Minibinder design against an Acinetobacter baumannii HicA toxin

Target, the type II toxin-antitoxin system HicA family toxin from Acinetobacter baumannii: MRQLSKNKVINKLANELIDQYGWTLRPKRNSPHNVIVDPNTHYSYPIPHSPSCWRAEKNWVAGIRKIMRGVRP

Starting minibinder: SPSALDRLMKFGAEVINVQAKKNGVTLNVKFTEKDGKRIAIIRLDDRKVEIEAKSAEEALRKTKKAVEDLLKEYEGKSEAYAIQLRMMLFLLD

Predicted starting complex, target first:
Amino acid sequence: MRQLSKNKVINKLANELIDQYGWTLRPKRNSPHNVIVDPNTHYSYPIPHSPSCWRAEKNWVAGIRKIMRGVRP
Amino acid sequence: SPSALDRLMKFGAEVINVQAKKNGVTLNVKFTEKDGKRIAIIRLDDRKVEIEAKSAEEALRKTKKAVEDLLKEYEGKSEAYAIQLRMMLFLLD
């Protein structure tokens, strides 16, 4: 399992999206974040490496739900 | 407290589809209204579960329960179905 975030919930979901649901990983190189892309909506979404609080985790997860429903987060 | 899905359901019928990249399983849930009642229809390939409720909140709650029950049925029997059902629970949350 790739280490995309220090937050365990975010890291697990991001890896599952890539491995099971065909999301594309754009690795961090000259940008501030790793990015994942939904193959159905083509929306991209940054992965926070060190999110500051549990609310940031919940907000990130809610953004994934929006993307998968076709709503831009 | 209301989720983003609960808020979207206030404005009418919603369809939630789940596609995994490589398993070919179709899973969707449709929320509609008929004769003042809220209707949810779960389709997992050829299987259909229909739910009737008095409110959007009740329809969502009953649908989550029905999807949980389907997941219990297919865990250890069909990983393809289990993957789709777990994602549906995530999307319904």

All structures and outcomes here were predicted by computation, and none was measured in an experiment.

In round 1, the binder mutation F90Q was predicted to weaken binding. Phe90, in the binder's third helix, had packed against target Val61, Ile64 and Arg65, with a backbone hydrogen bond to Arg65. The variant could not be placed reliably on the target. Polar glutamine was probably a poor substitute for an aromatic ring on this largely hydrophobic patch.

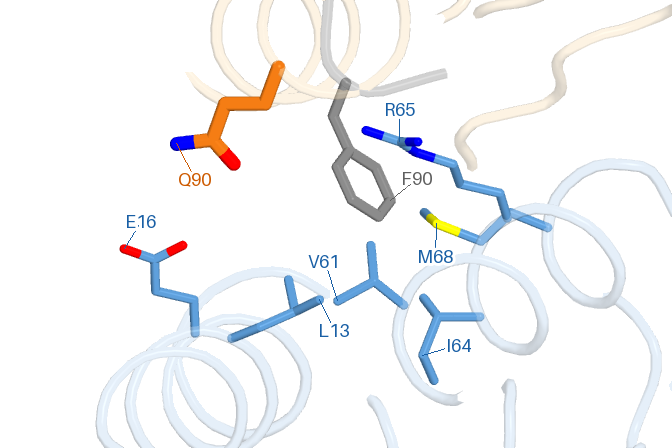
F90Q, with the old side chain in gray, the new one in orange and target residues including Val61, Ile64 and Arg65 in blue. Each close-up shows one of several predicted models, with close polar atoms joined by dashes; the text follows the consensus of the predictions, so the two can differ.

Round 2, A4Y/F90L, ranked worse than the starting design, which remained the reference. Ala4, in the binder's first helix, had only grazed target Arg69. Leucine kept position 90 hydrophobic but may have covered less of the patch. No dependable complex emerged, and either mutation could have been responsible.

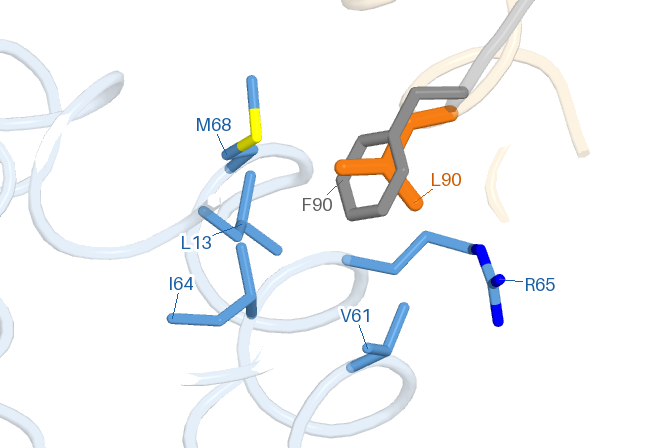
F90L beside target Val61, Ile64 and Arg65.

A20L/L91F was disfavored by the calculation in round 3. Binder Ala20, in the first strand, had rested on target Tyr21, and Leu91, in the third helix, on target Met68. Both replacements added bulk, so crowding was plausible, but the variant's placement was too uncertain to show it.

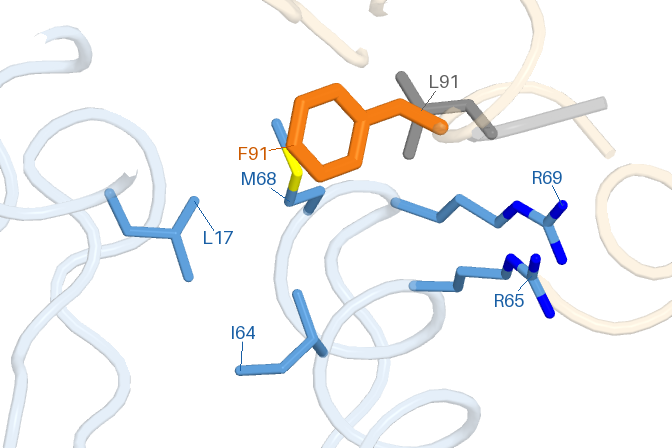
L91F near target Arg65, Met68 and Arg69.

Round 4 introduced Q19R/L91V, which was predicted to strengthen binding and became the reference. The smaller Val91 kept the packing on target Met68 and the backbone hydrogen bond to target Arg69. In the binder's first strand, Gln19 had brushed target Tyr21, while the longer Arg19 also lightly reached target Gln20 and Asn40. Binder Asn17 gained packing and a backbone hydrogen bond with that Asn40, and binder Val18 settled against Tyr21. Neither mutation was tested alone.

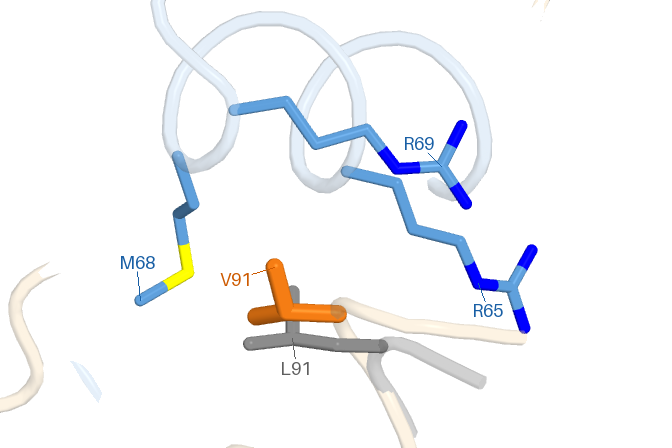
L91V with target Arg65, Met68 and Arg69.

In round 5, R19K/F90V ranked far worse than the new reference and gave no trustworthy complex. Lysine preserved the charge at a lightly contacting binder position. The likelier cause was therefore the short valine replacing the ring that had spanned target Val61, Ile64 and Arg65, although the pair left this unproven.

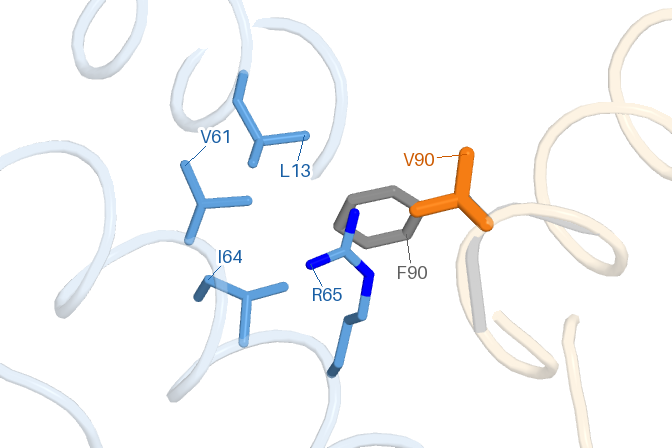
F90V overlaid on the earlier pose, near target Val61, Ile64 and Arg65.

I16M/M87Q, in round 6, was expected to hurt greatly. Binder Ile16, in the first strand, had lain against target Arg69, and Met87, in the third helix, against target Tyr21 and Met68. The variant's contacts were unresolved, but an amide may have suited those two neighbors less than a nonpolar methionine.

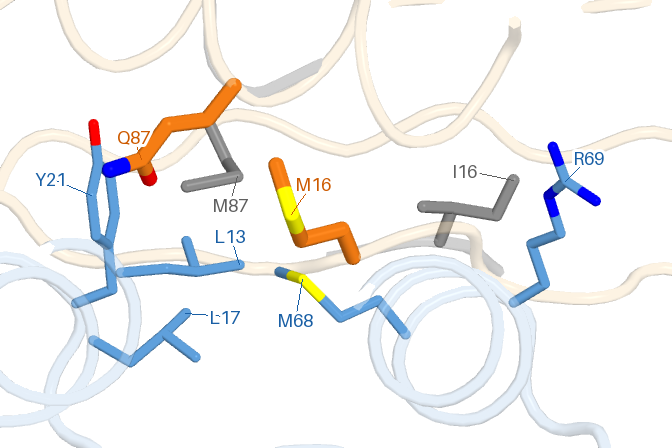
I16M/M87Q overlaid on the earlier pose, with target Tyr21, Met68 and Arg69.

Round 7 tested Q84D, and the calculation strongly disfavored it. Gln84, in the binder's third helix, had only skimmed target Tyr21, yet the variant had no reliable placement. So light a contact did not explain the loss, though aspartate's charge, shorter reach or lower helix propensity could have mattered.

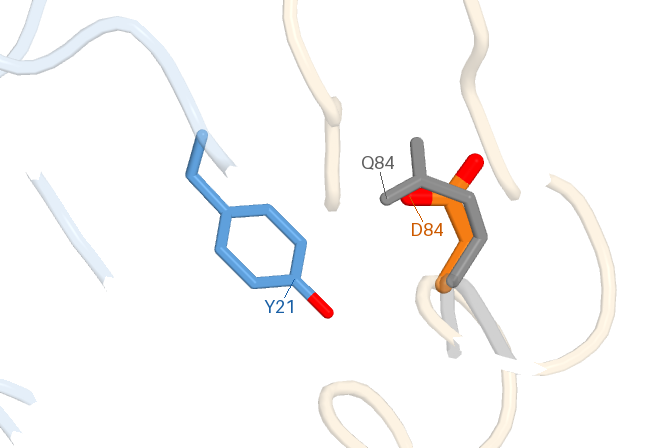
Q84D beside target Tyr21.

F90V/V91D was predicted to weaken binding sharply in round 8. It removed the binder's ring from the hydrophobic patch and put a charge where valine had met target Met68. Burying a carboxylate is generally costly, but without a credible complex or separate tests, the effects could not be untangled.

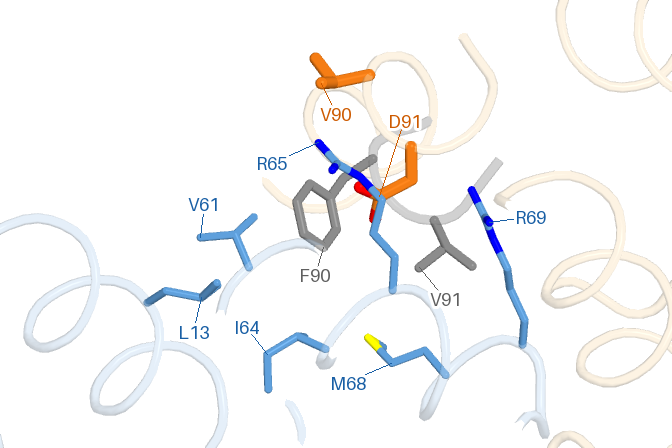
F90V/V91D superimposed on the earlier pose, with target Val61, Ile64, Arg65 and Met68.

In round 9, V91P ranked far worse, and the binder's position became uncertain. Proline lacks a backbone amide hydrogen and tends to disrupt helices. It probably distorted the turn that had packed on target Met68 and hydrogen-bonded to target Arg69.

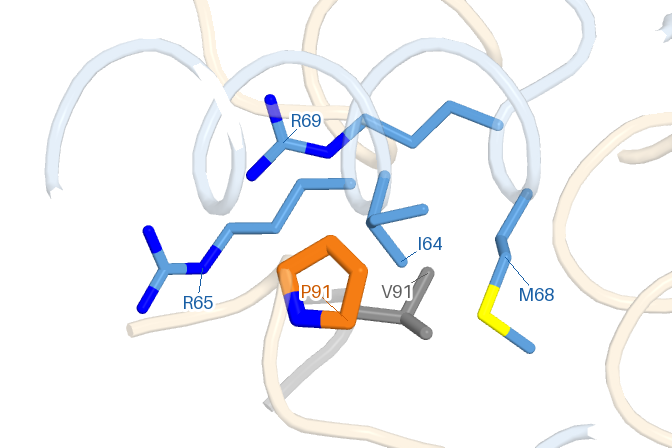
V91P superimposed on the earlier pose, near target Met68 and Arg69.

Round 10 applied F90Q to the current reference, where it was expected to hurt badly. As in round 1, no dependable complex formed. The same single mutation losing in two backgrounds suggested that the ring's packing on target Val61, Ile64 and Arg65 anchored the binder.

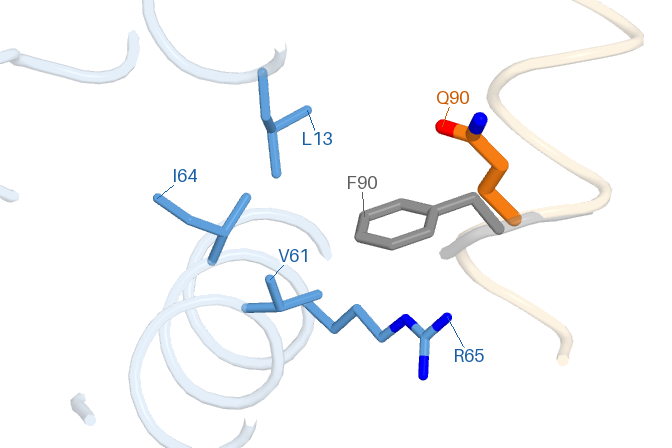
F90Q with target Leu13, Val61, Ile64 and Arg65.

The calculation disfavored A4I in round 11. Binder Ala4 had made only marginal contact with target Arg69, and the variant could not be positioned with confidence. Together with round 2, this hinted that larger side chains fitted poorly here.

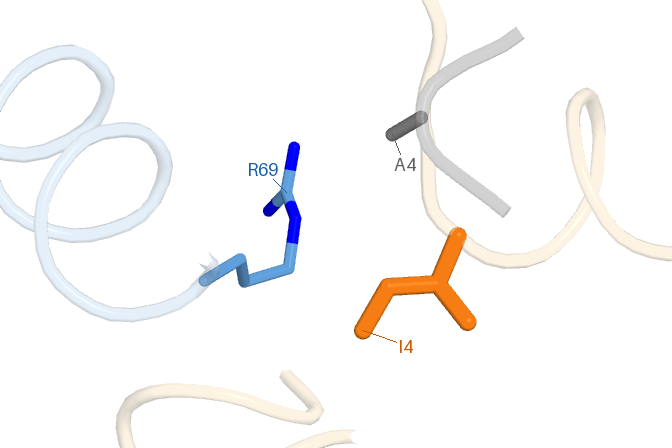
A4I next to target Arg69.

In round 12, D93N was predicted to weaken binding. The binder's terminal Asp93 had formed a salt bridge with target Arg65 and a backbone hydrogen bond to target Arg69. Asparagine, similar in size but neutral, hardly reached either, which pointed to the value of the negative charge. Binder Arg7 also lost its packing on target Val71.

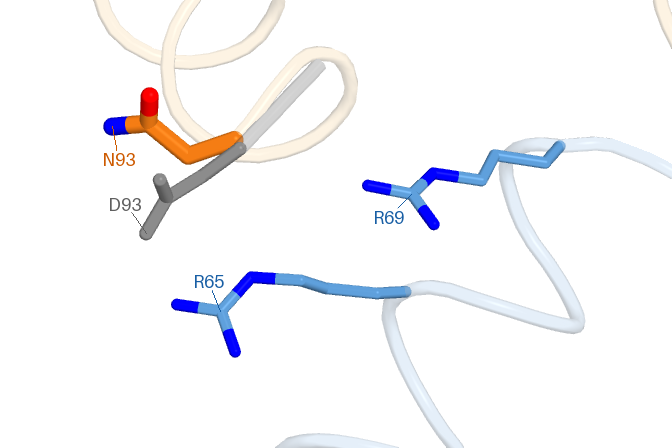
D93N with target Arg65 and Arg69.

N17Y/L92N ranked far worse in round 13. Binder Asn17 had packed and hydrogen-bonded with target Asn40, while Leu92, in the third helix, had just touched target Arg69. The new contacts could not be established. Tyrosine may have been too bulky, or asparagine may have destabilized the helix end.

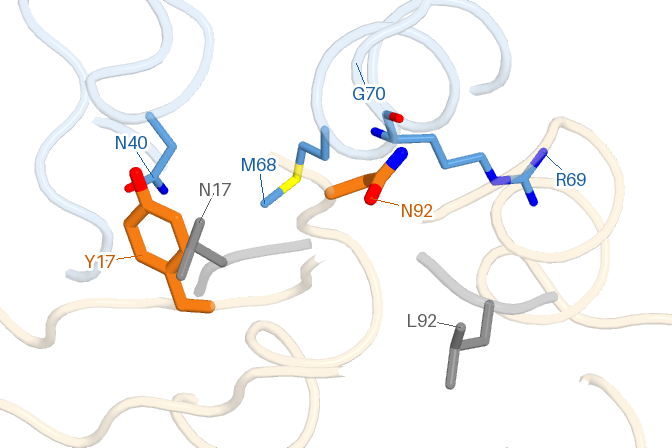
N17Y/L92N overlaid on the earlier pose, with target Asn40 and Arg69.

Round 14, K22E/L92K, was heavily disfavored by the calculation and yielded no reliable complex. Lys22, in the binder's first strand, had lightly contacted target Asp19 and Gln20, and binder Leu92 had bordered target Arg69. Each mutation thus placed a charge near a like charge, making repulsion a possible cause.

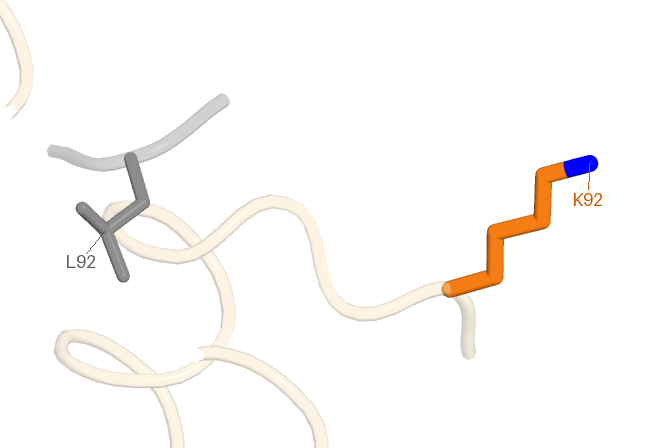
L92K overlaid on the earlier pose, with no target residue close enough to draw.

In round 15, D6L/A20L ranked better and was carried forward. Position 6, in the binder's first helix, had no consistent target contact before or after, and position 20 traded a light touch on target Gln20 for one on target Met68. Elsewhere, binder Leu5 and Leu8 gained packing on target Arg69 and Val71, respectively, while binder Arg7, Asn17 and Val18 lost theirs. The gain may have come from this resettling, and could not be assigned to either mutation.

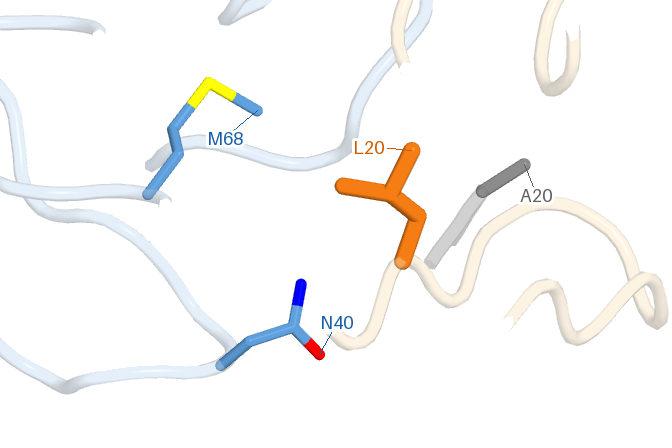
A20L with target Asn40 and Met68, the old binder superimposed on the new pose.

L8R/I83P, in round 16, was expected to hurt. Binder Arg8 retained leucine's contact with target Val71, added target Gly70 and hydrogen-bonded to the backbone of target Arg69. In the binder's third helix, however, Pro83 lost the packing and backbone hydrogen bond that isoleucine had made with target Tyr21. That loss, or strain from proline, may have outweighed the additions.

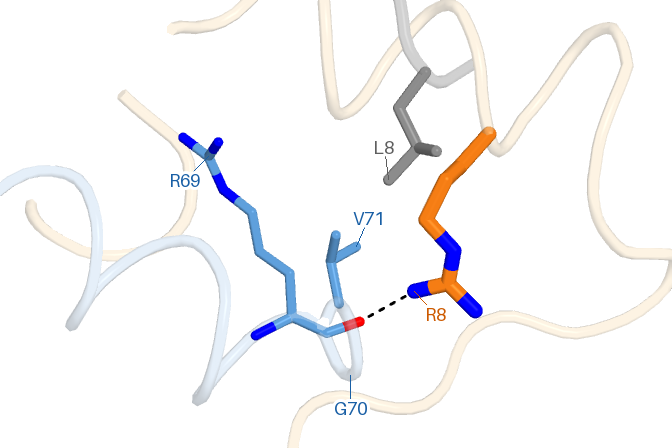
L8R beside target Arg69, Gly70 and Val71.

Round 17 brought K22R, which was predicted to strengthen binding greatly and became the reference. Arginine packed on target Gln20 and Tyr21, as lysine had. Binder Gln84 gained a hydrogen bond to Tyr21, while binder Ile83 lost its contacts with that tyrosine and binder Met87 no longer packed on target Met68. The broader guanidinium group may have encouraged a better arrangement around Tyr21 while preserving the positive charge.

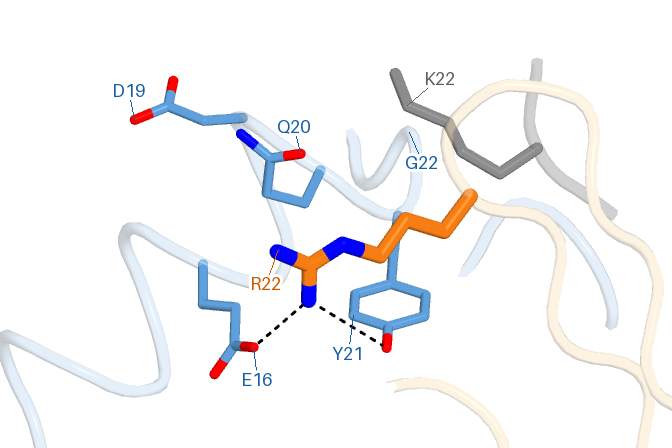
K22R with target Glu16, Asp19, Gln20 and Tyr21.

K21R/Q84D ranked far worse in round 18. In the binder's first strand, Arg21 packed on target Tyr21, which lysine had only grazed, but binder Asp84 lost glutamine's hydrogen bond to it. Since Q84D alone had also fared badly in round 7, it was the likelier cause.

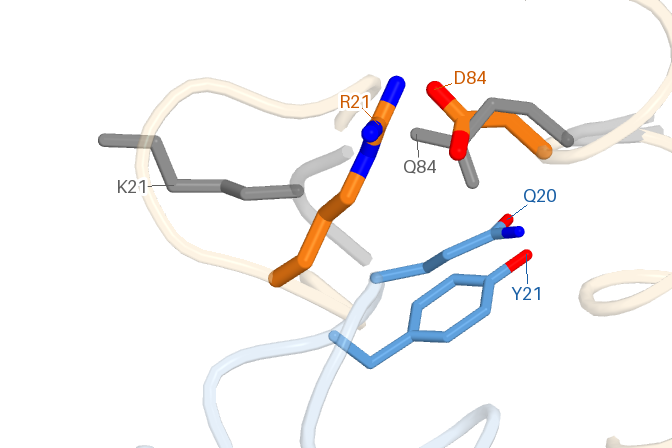
K21R/Q84D near target Gln20 and Tyr21.

In round 19, the calculation strongly disfavored D35N. This binder loop position made no consistent target contact in either form. Binder Gln84 nevertheless lost its hydrogen bond to target Tyr21, although binder Ile83 and Met87 regained packing and binder Arg22 hydrogen-bonded to the backbone of target Gln20. The contacts did not reveal how the loop produced this effect.

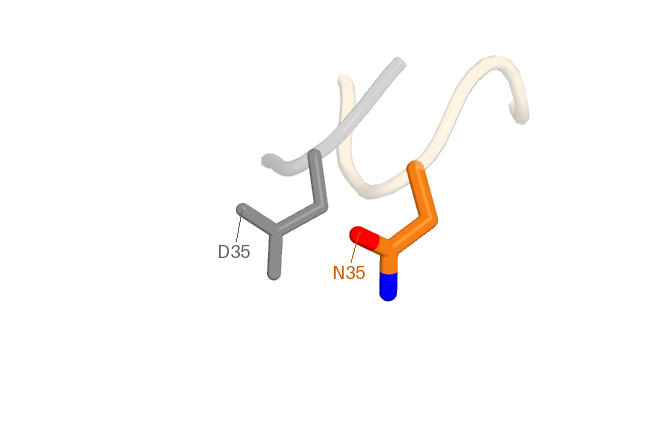
D35N, with no target residue near enough to be shown.

The best design came from round 17, carried D6L/Q19R/A20L/K22R/L91V and ranked far better than the start, with a confidently predicted interface.

Final sequence: SPSALLRLMKFGAEVINVRLKRNGVTLNVKFTEKDGKRIAIIRLDDRKVEIEAKSAEEALRKTKKAVEDLLKEYEGKSEAYAIQLRMMLFVLD

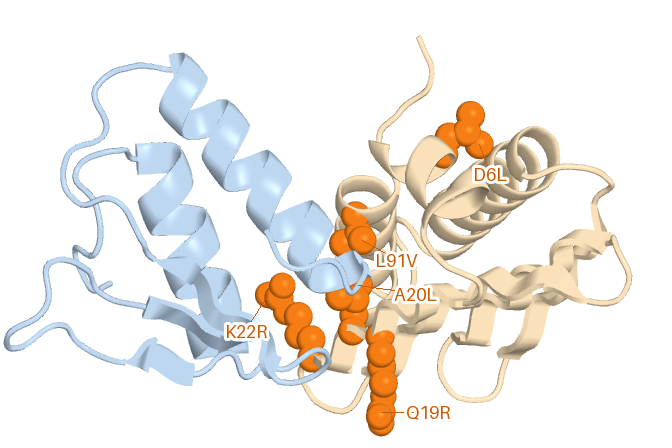
The final complex, with the target in pale blue, the binder in pale orange and side chains changed from the start as orange spheres.

Overall, the predictions favored a binder that engaged two areas of the target. Along the target helix bearing Val61, Ile64, Arg65, Met68 and Arg69, they favored an aromatic binder Phe90, a compact hydrophobic Val91 and an acidic Asp93 paired with target Arg65. Around target Tyr21, they favored nonpolar packing from binder Leu20 and Met87, a hydrogen bond from binder Gln84 and arginine over lysine at binder position 22. Binder Leu5 and Leu8 added packing on target Arg69 and Val71.

The predictions disfavored designs with smaller or polar residues at binder position 90, aspartate at 84, proline in the third helix, extra bulk at 4, or asparagine in place of Asp93 or Asp35. Polar residues at 87 and 91, and like charges near target Asp19 and Arg69, also appeared unfavorable, though that evidence came only from paired mutations.